# Endonuclease V and a 63-residue minibinder: a series of residue swaps

The target is endonuclease V from Thermotogales; the sequence used may be a single domain of it.

Target sequence: MRNEFISEELIQKLKKEQNNLRQKVTITELDISKINIIAGVDVSYFEDKALGVVVVLNKDLELIDVVYSIDKVTFPYIPGFLAFREAPIIFKCFEKLREKNIVPDIVLFDGHGIAHPRGLGIASHIGVLLNIPTIGVAKRKLYGKCVEPKRVGQSTPLFDEEGKIIGYCYLPKKNSHPIYISPGHLSSPETSLEFVKSLIKKHKLPEPTRLAHYYTQKLKENKNI

Starting binder sequence: EKEEEEDYFLLTATLKVGNDWYIFYLFVPKNSSKREILRPFLFFLAMFRVARDYHEEREKKRR

Modelled complex:
């Protein structure tokens, strides 16, 4: 049954835009030695609103800042089109960071990079629009095939339909589900995995996305938003 | 999966950075009031300003 909000014409237009932006994605080795300011992004929802949170850490993983924005959701959730739903609130958070003269060297997202049906998950989408290095760290697989890792610390390649490595499936903690790591922009599958592993401490998620998630829940629960 | 029953207007704007073009898309429900139309427009302004600023900042670093 066709939904009038989501016409086939609109879907094809969005796919075309994703394909155009995909051509601007650069997959290259991440120079970890040049990373001093690390951002993590998460978005949560309550009522008809979105709460976007960006946390900023230094290279020692110490919290520098947390910014957030709340506004009405303007686009429905559609698998494979998450960026069109979340980009507006995320950009408002980056506007606040820029007003503070904070420019991250890399941004981690709760979502995918190139491990996406059109190679343009939210990390890739935002990474191209901001022209900065990005990595997607997702809790659920969206696209690709991998053998699930069986031991803590094990990673396995995530393959596209052509057999190319587009990311990694990684088991960071006992009795947890694996996480899915893929480059967004100005990163590579291998250096994205290496970098994310260095950011995981006691939790399953790397500290930037863990803290971003924490603040989305904390701010939502305190009702002072 | 069906979360909304409304048609959308699609707002677009183009950012030129050197010889590259970046197209921004924002969706506005067709039943929006005058005040509800302002919100999507303000989103456009924020997205456009942030993208332009970050592209300019990166160009300065690459000089």
């Amino acid at each position: 049954m066709r939904n009038e909000f989501i016409s086939e014409e609109l879907i094809q237009k969005l796919k075309k835009e994703q394909n155009n932006l995909r051509q601007k994605v650069t997959i290259t080795e991440l120079d970890i030695s040049k990373i001093n300011i690390i951002a993590g992004v998460d978005v949560s929802y309550f009522e008809d609103k979105a709460l976007g949170v960006v946390v900023v850490l230094n290279k020692d993983l110490e919290l520098i800042d947390v910014v957030y924005s709340i506004d009405k959701v303007t686009f429905p959730y559609i698998p494979g089109f998450l960026a069109f739903r979340e980009a507006p609130i995320i950009f408002k958070c980056f506007e606040k960071l820029r007003e503070k003269n904070i420019v991250p060297d890399i941004v981690l997202f709760d979502g995918h990079g190139i491990a996406h049906p059109r190679g343009l998950g939210i990390a890739s989408h935002i990474g191209v629009l901001l022209n900065i290095p990005t990595i997607g760290v997702a809790k659920r697989k969206l696209y690709g095939k991998c053998v699930e890792p069986k031991r803590v610390g094990q990673s396995t390649p995530l393959f596209d339909e052509e057999g190319k490595i587009i990311g990694y499936c990684y088991l960071p903690k006992k009795n947890s589900h694996p996480i899915y790591i893929s480059p967004g922009h100005l990163s590579s599958p291998e250096t994205s995995l290496e970098f994310v592993k260095s950011l995981i401490k006691k939790h399953k998620l790397p500290e930037p996305t863990r803290l971003a998630h924490y603040y989305t829940q904390k701010l939502k629960e305190n009702k002072n938003i | 999966e069906k979360e909304e029953e409304e048609d959308y207007f699609l707002l677009t704007a183009t950012l030129k950075v050197g010889n590259d073009w970046y197209i921004f898309y924002l969706f506005v429900p067709k039943n929006s009031s005058k005040r509800e139309i302002l919100r999507p427009f303000l989103f456009f302004l924020a997205m456009f300003r942030v993208a332009r600023d970050y592209h300019e900042e990166r160009e300065k670093k690459r000089r």

Every structure and every outcome below was computed, and none of it was measured at the bench.

## The N-terminal tail and the second strand

Trial 1 combined E1L+E5Q+F24Y. Glu1 and Glu5 lay in the binder's N-terminal loop and Phe24 in its second strand. The starting design, which was the first parent, had no reliable predicted pose, so the contacts of these residues were unknown. For binding to the target, the combination was predicted to be neutral, and the parent was kept. The variant had no dependable pose either. The swaps removed two negative charges and added a hydroxyl to an aromatic ring, but without a trustworthy interface the result cannot be explained.

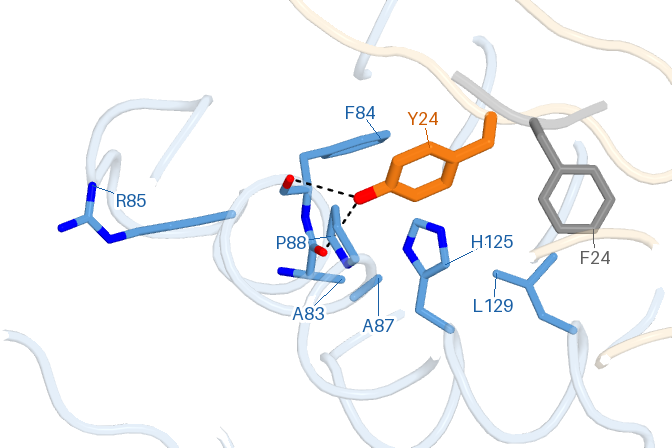
Close-up of F24Y, with the old side chain in gray, the new one in orange and the target's residues, among them Phe84, Pro88 and Leu129, in blue. Throughout, dashed lines are the polar contacts of just the one model drawn; the text counts only contacts that most of the models share.

Trial 2 made one swap in the same parent, I23T, also in the second strand. The contacts of Ile23 were likewise unknown. The computed annotation for I23T was affinity-enhancing, by a large margin, and the variant became the parent. An interface could now be read, with Thr23 lying only lightly against the target's Glu17. A plausible reason is that a small polar side chain suits a position beside a charged residue better than a greasy one does.

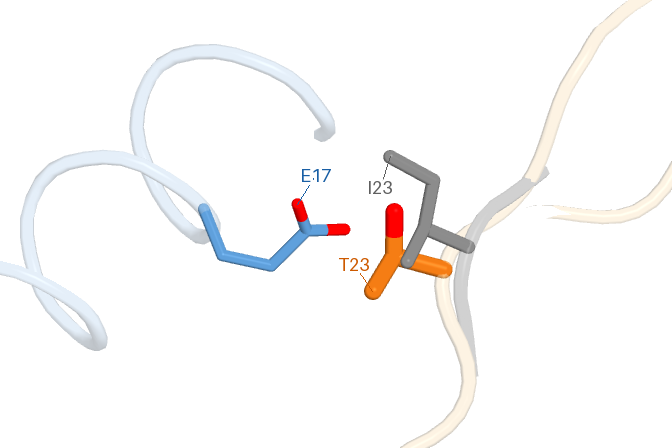
Close-up of I23T, with the target's Glu17 drawn.

## The N-terminal loop, the strands and the helix

Trial 3 combined E6R+L10P+D53K. In the parent, Glu6 in the loop lightly touched the target's Phe5, Leu10 in the first strand rested against the target's own Leu10, and Asp53 in the helix lay near the target's Arg98. Against the target, the variant was predicted to perform better than the parent, and it was carried forward. Arg6 brushed Phe5 and Ile6, Pro10 kept the contact with the target's Leu10, and Lys53 lay more fully along Arg98. Elsewhere, binder Tyr8 gained Thr74 and Phe24 gained Leu129, while Tyr54 and Glu57 lost their contacts with Arg98. The gain belongs to the three swaps together, and the mixed contact changes do not show which one mattered.

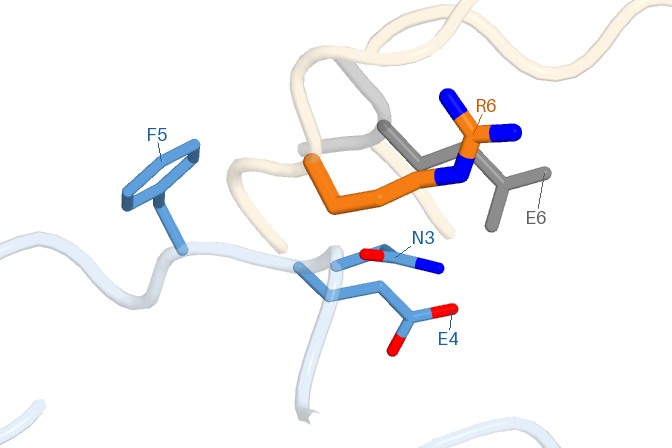
Close-up of E6R, with the target's Asn3, Glu4 and Phe5 drawn.

Trial 4 combined R6K+T23L+R49K. Arg6 made slight contact with the target's Phe5 and Ile6, and Thr23 with Glu17. Arg49, in the helix, formed a salt bridge with the target's Glu95 and also lay against Arg98, a residue of like charge. Compared with the parent, the combination was predicted to produce far looser binding, and it was dropped. No reliable pose remained, so the new contacts are unknown. Both lysines preserved positive charge, so T23L is a reasonable suspect: it put a bulky greasy side chain back at position 23. The trial does not isolate it.

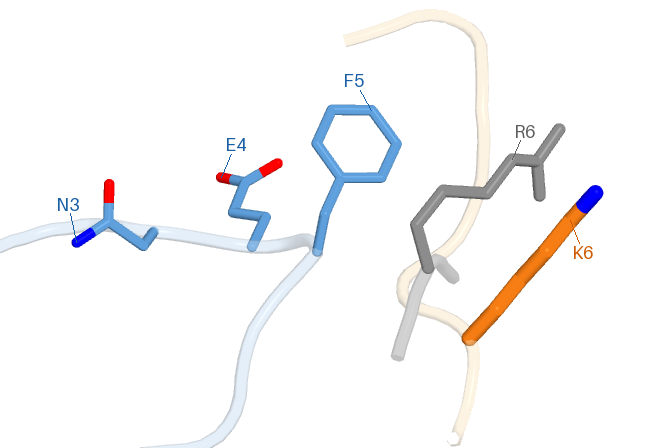
Close-up of R6K, with the target's Asn3, Glu4 and Phe5 drawn.

Trial 5 combined R6A+Y22F+K53R. Arg6 had its light contacts with Phe5 and Ile6, Tyr22 in the second strand covered the target's Lys24, Val128 and Leu129, and Lys53 lay along Arg98. In this model, the three swaps appeared to leave the binder worse at binding the target, and the parent stayed. Ala6 made only slight contact with Glu4 and Phe5. Phe22 kept all its partners and added Leu21, and Arg53 remained against Arg98. Binder Phe24 lost Leu129. These shifts are small, and they do not clearly explain the decline.

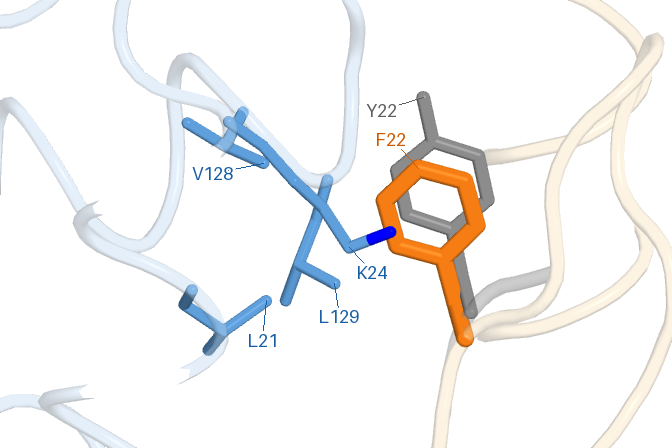
Close-up of Y22F, with the target's Leu21, Lys24, Val128 and Leu129 drawn.

## The faces of the two strands

Trial 6 combined D20F+F24I+F27Y, all in the second strand. Asp20 formed a salt bridge with the target's Lys24, and Phe24 lay against Leu129. Phe27 sat among Leu10, Leu14, Phe75 and Phe84 of the target, and its backbone hydrogen-bonded to Thr74. For binding to the target, the combination was predicted to be strongly detrimental, and it was not kept. Phe20 found no lasting partner, and Ile24 only grazed Leu129. Tyr27 kept its greasy neighbors and gained a hydrogen bond to Glu17, but lost the one to Thr74. Binder Tyr8 also lost Thr74 and Pro76. Loss of the charge pair with Lys24 probably contributed, though the swaps were not separated.

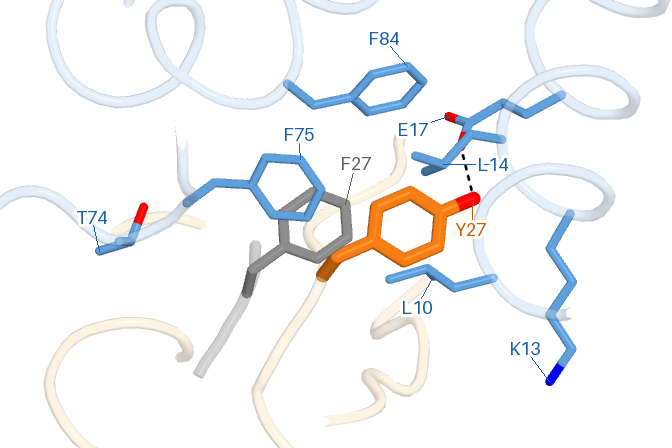
Close-up of F27Y, with target residues including Leu10, Glu17, Thr74, Phe75 and Phe84 drawn.

Trial 7 was a single swap in the first strand, Y8L. Tyr8 lay against the target's Ile6, Thr74, Phe75 and Pro76. The computed annotation for Y8L was affinity-enhancing, and the variant became the parent. Leu8 kept Ile6, Thr74 and Phe75, gave up Pro76, and gained a hydrogen bond between its backbone and that of Phe5. In the helix, Met47 lost Pro88. The likely reason is that leucine is smaller yet still greasy, so it fills this largely hydrophobic spot without tyrosine's bulk.

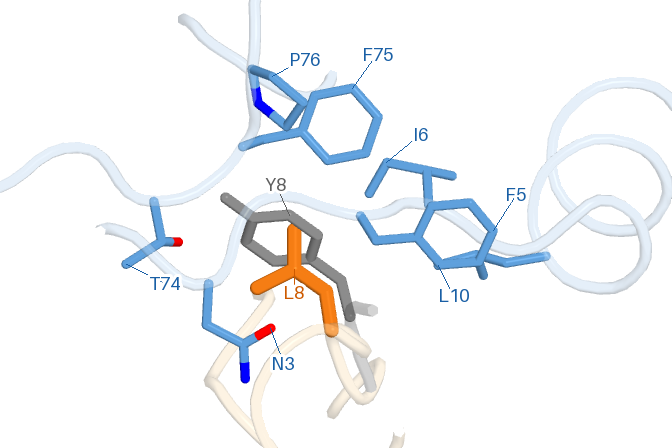
Close-up of Y8L, with target residues including Phe5, Ile6, Thr74, Phe75 and Pro76 drawn.

## The loop, the first strand and the helix

Trial 8 combined D7T+F9Q+K61R. Asp7 in the loop lightly touched the target's Phe5, Phe9 in the first strand had no lasting target contact, and Lys61 near the end of the helix formed a salt bridge with Asp105. Against the target, the variant was predicted to perform on par with the parent, which was retained. Thr7 still brushed Phe5, and Gln9 still touched nothing steadily. Arg61 kept the salt bridge and added contact with Val103. Other contacts came and went, including a new salt bridge from Arg6 to Glu4 and the loss of Phe24 against Leu129. At position 61, the preserved positive charge fits the unchanged result.

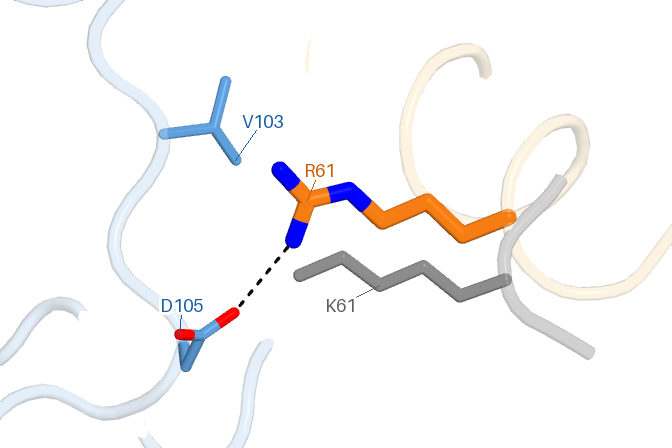
Close-up of K61R, with the target's Val103 and Asp105 drawn.

Trial 9 combined L15A+F43M+A46F. Leu15 in the first strand had no steady target contact. In the helix, Phe43 lay against the target's Asp71, Pro88 and Lys92, and Ala46 against Glu95. Compared with the parent, the combination was predicted to produce tighter binding, and it was carried forward. Ala15 still made no steady contact, and Met43 kept Pro88 and Lys92 but not Asp71. Phe46 reached Phe91 and Lys92 as well as Glu95. Met47 now covered Ala87 and Pro88, although Arg49 lost its salt bridge with Glu95. The larger aromatic side chain at position 46 is a likely contributor, since it added greasy contact with Phe91, but the swaps were not tested apart.

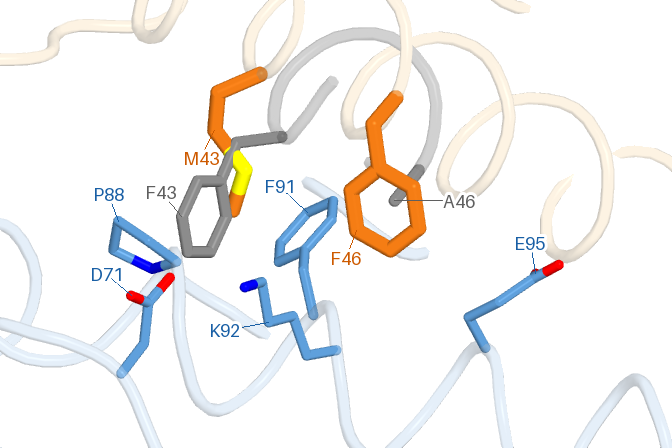
Close-up of F43M and A46F, with the target's Asp71, Pro88, Phe91, Lys92 and Glu95 drawn.

## The second strand and the turn before it

Trial 10 was L26A alone. Leu26, in the second strand, rested against the target's Pro88. In this model, L26A appeared to leave the binder worse at binding the target, and the parent stayed. Ala26 had no steady target contact. Leu8 also lost Ile6 and Phe75, and Tyr25 lost Lys13, while Tyr22 gained Leu21 and Phe27 gained Pro76. The probable reason is simple: alanine is too small to replace leucine's greasy contact with Pro88.

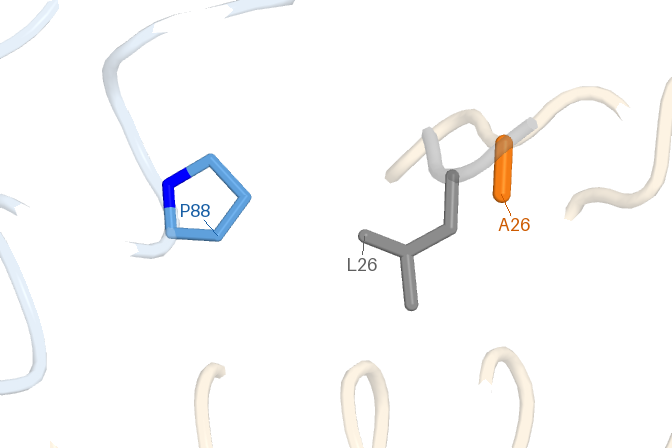
Close-up of L26A, with the target's Pro88 drawn.

Trial 11 was N19G alone, in the turn between the strands, where Asn19 had no steady target contact. For binding to the target, N19G was predicted to be neutral, and the parent was unchanged. Gly19 touched nothing steadily either, which fits a position that takes no direct part in the interface.

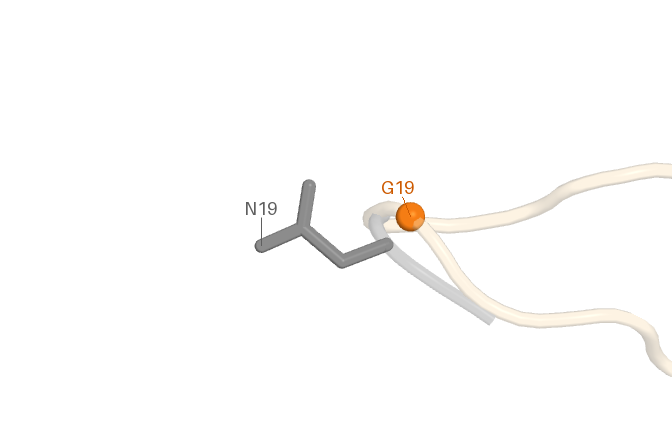
Close-up of N19G, with no target residue close enough to be drawn.

## Charged and aromatic positions in the loop, strand and helix

Trial 12 combined D7Q+P29M+R39E. Asp7 lightly touched Phe5, and Pro29, in the second strand, had no steady target contact. Arg39, in the helix, formed a salt bridge with the target's Asp71 while lying close to Lys92, which has the same charge. The computed annotation for the combination was affinity-reducing, by a large margin, and it was dropped. The predicted pose was no longer reliable. A likely factor is that R39E set a negative charge where a positive one had paired with Asp71, though the other two swaps cannot be excluded.

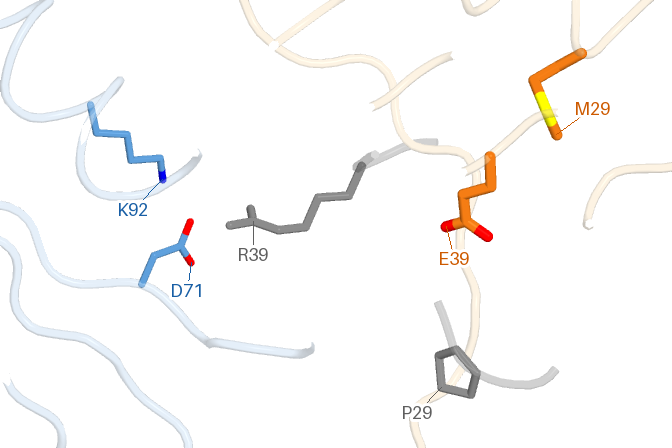
Close-up of R39E and P29M, with the target's Asp71 and Lys92 drawn.

Trial 13 combined E4D+Y25S+F27L. Glu4 in the loop lightly touched the target's Asn3 and Glu4. In the second strand, Tyr25 covered Lys13, Leu14, Glu17 and Phe84, and Phe27 sat among Leu10, Leu14, Phe75 and Phe84, with its backbone bonded to Thr74. Against the target, the variant was predicted to perform on par with the parent, which was kept. Asp4 had no steady contact. Ser25 kept Phe84 and made hydrogen bonds to Glu17, one of them from its backbone. Leu27 held only Leu10 and Phe75. Thr23 gained Glu17, and Phe24 exchanged Phe91 for Phe84. The new polar contacts may have offset the lost greasy ones.

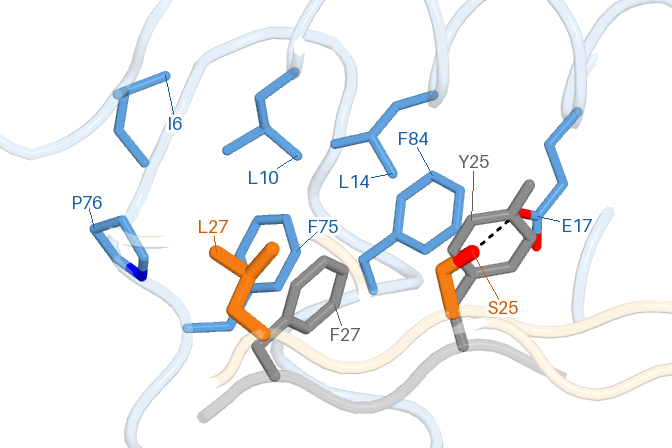
Close-up of F27L and Y25S, with target residues including Leu10, Leu14, Glu17, Phe75 and Phe84 drawn.

Trial 14 was D7T alone, at the loop position where Asp7 brushed Phe5. Compared with the parent, D7T was predicted to produce equivalent binding, and the parent stayed. Thr7 made the same slight contact. Leu8 gained Thr74, while Leu26 lost Pro88 and the backbone of Phe27 lost its bond to Thr74. The weak contact at position 7, before and after, fits a small effect.

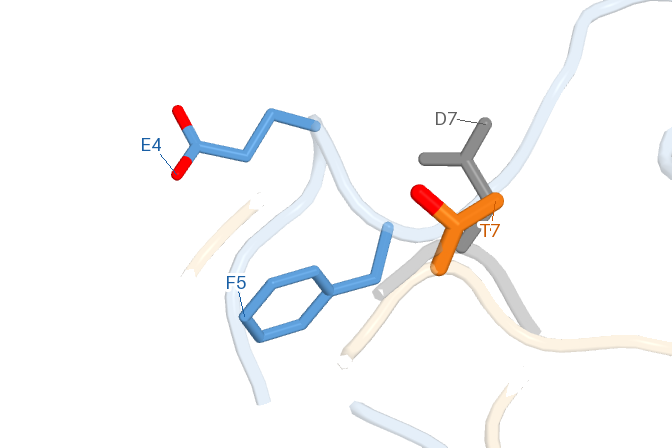
Close-up of D7T, with the target's Glu4 and Phe5 drawn.

Trial 15 combined E4S+D7E+A51S. Glu4 lightly touched Asn3 and Glu4 of the target, Asp7 touched Phe5, and Ala51, in the helix, lay lightly near Phe91, Leu129 and Leu130. In this model, the swaps appeared to leave the binder no better or worse at binding the target, and the parent was retained. Ser4 only brushed Asn3, Glu7 lay more fully against Phe5, and the side chain of Ser51 hydrogen-bonded to the backbone of Leu129. Arg6 gained backbone hydrogen bonds with Asn3 and Phe5. Against that, Tyr22 lost Leu129, Leu26 lost Pro88, and Phe27 lost its backbone bond to Thr74. Gains and losses may simply have balanced.

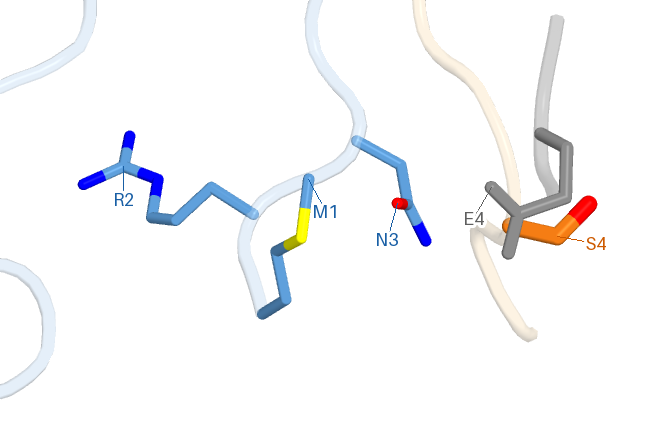
Close-up of E4S, with the target's Met1, Arg2 and Asn3 drawn.

## The resulting interface

The best design overall was the parent set in trial 9. It carries I23T, E6R, L10P, D53K, Y8L, L15A, F43M and A46F, and it was predicted to bind far better than the starting design, through a confidently modelled interface.

Best binder sequence: EKEEERDLFPLTATAKVGNDWYTFYLFVPKNSSKREILRPFLMFLFMFRVARKYHEEREKKRR

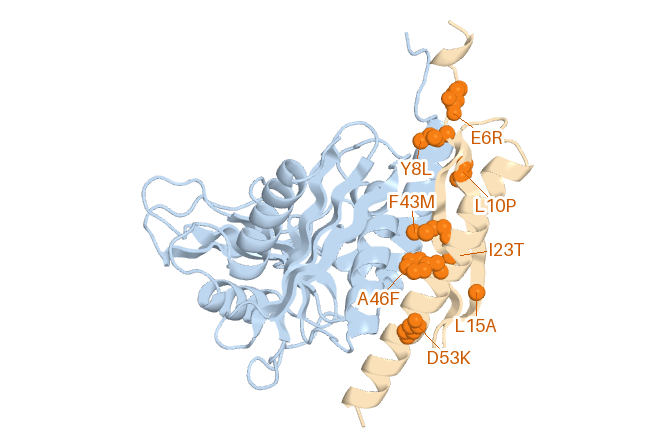
The whole final complex, with the target in pale blue, the binder in pale orange and the side chains that differ from the start as orange spheres.

## What this target wants from a binder

The predictions favor a greasy strand face flanked by well-placed charges. The clearest lessons come from swaps made alone: leucine beat tyrosine at position 8, beside the target's Ile6 and Phe75; threonine beat isoleucine at position 23, near Glu17; and leucine beat alanine at position 26, against Pro88.

Phe27 fills the pocket formed by Leu10, Leu14, Phe75 and Phe84, and Tyr25 lies alongside it. Neither is strictly required, since leucine and serine there, tried together, were predicted to cost nothing. On the helix, Met43, Phe46 and Met47 cover Pro88, Phe91 and neighboring residues, which favors large greasy side chains, though the swaps at 43 and 46 were tested only together. Tyr54 and His55 add side-chain hydrogen bonds to the backbones of Phe94 and Leu129.

Charge should complement the target: negative at position 20 for Lys24 and at position 57 for Arg98, and positive at 39 for Asp71, at 53 for Glu95 and at 61 for Asp105. Arginine served as well as lysine at 61, within a neutral combination. Losing the charge at 20 or reversing it at 39 coincided with large predicted losses, but always alongside other swaps.

What to avoid, on these predictions, is a bulky aliphatic at position 23, a trimmed side chain at 26 and a mismatched charge opposite Lys24 or Asp71. Positions 7 and 19 look more forgiving: threonine at 7 and glycine at 19, each tried alone, changed little, so effort there is less likely to pay.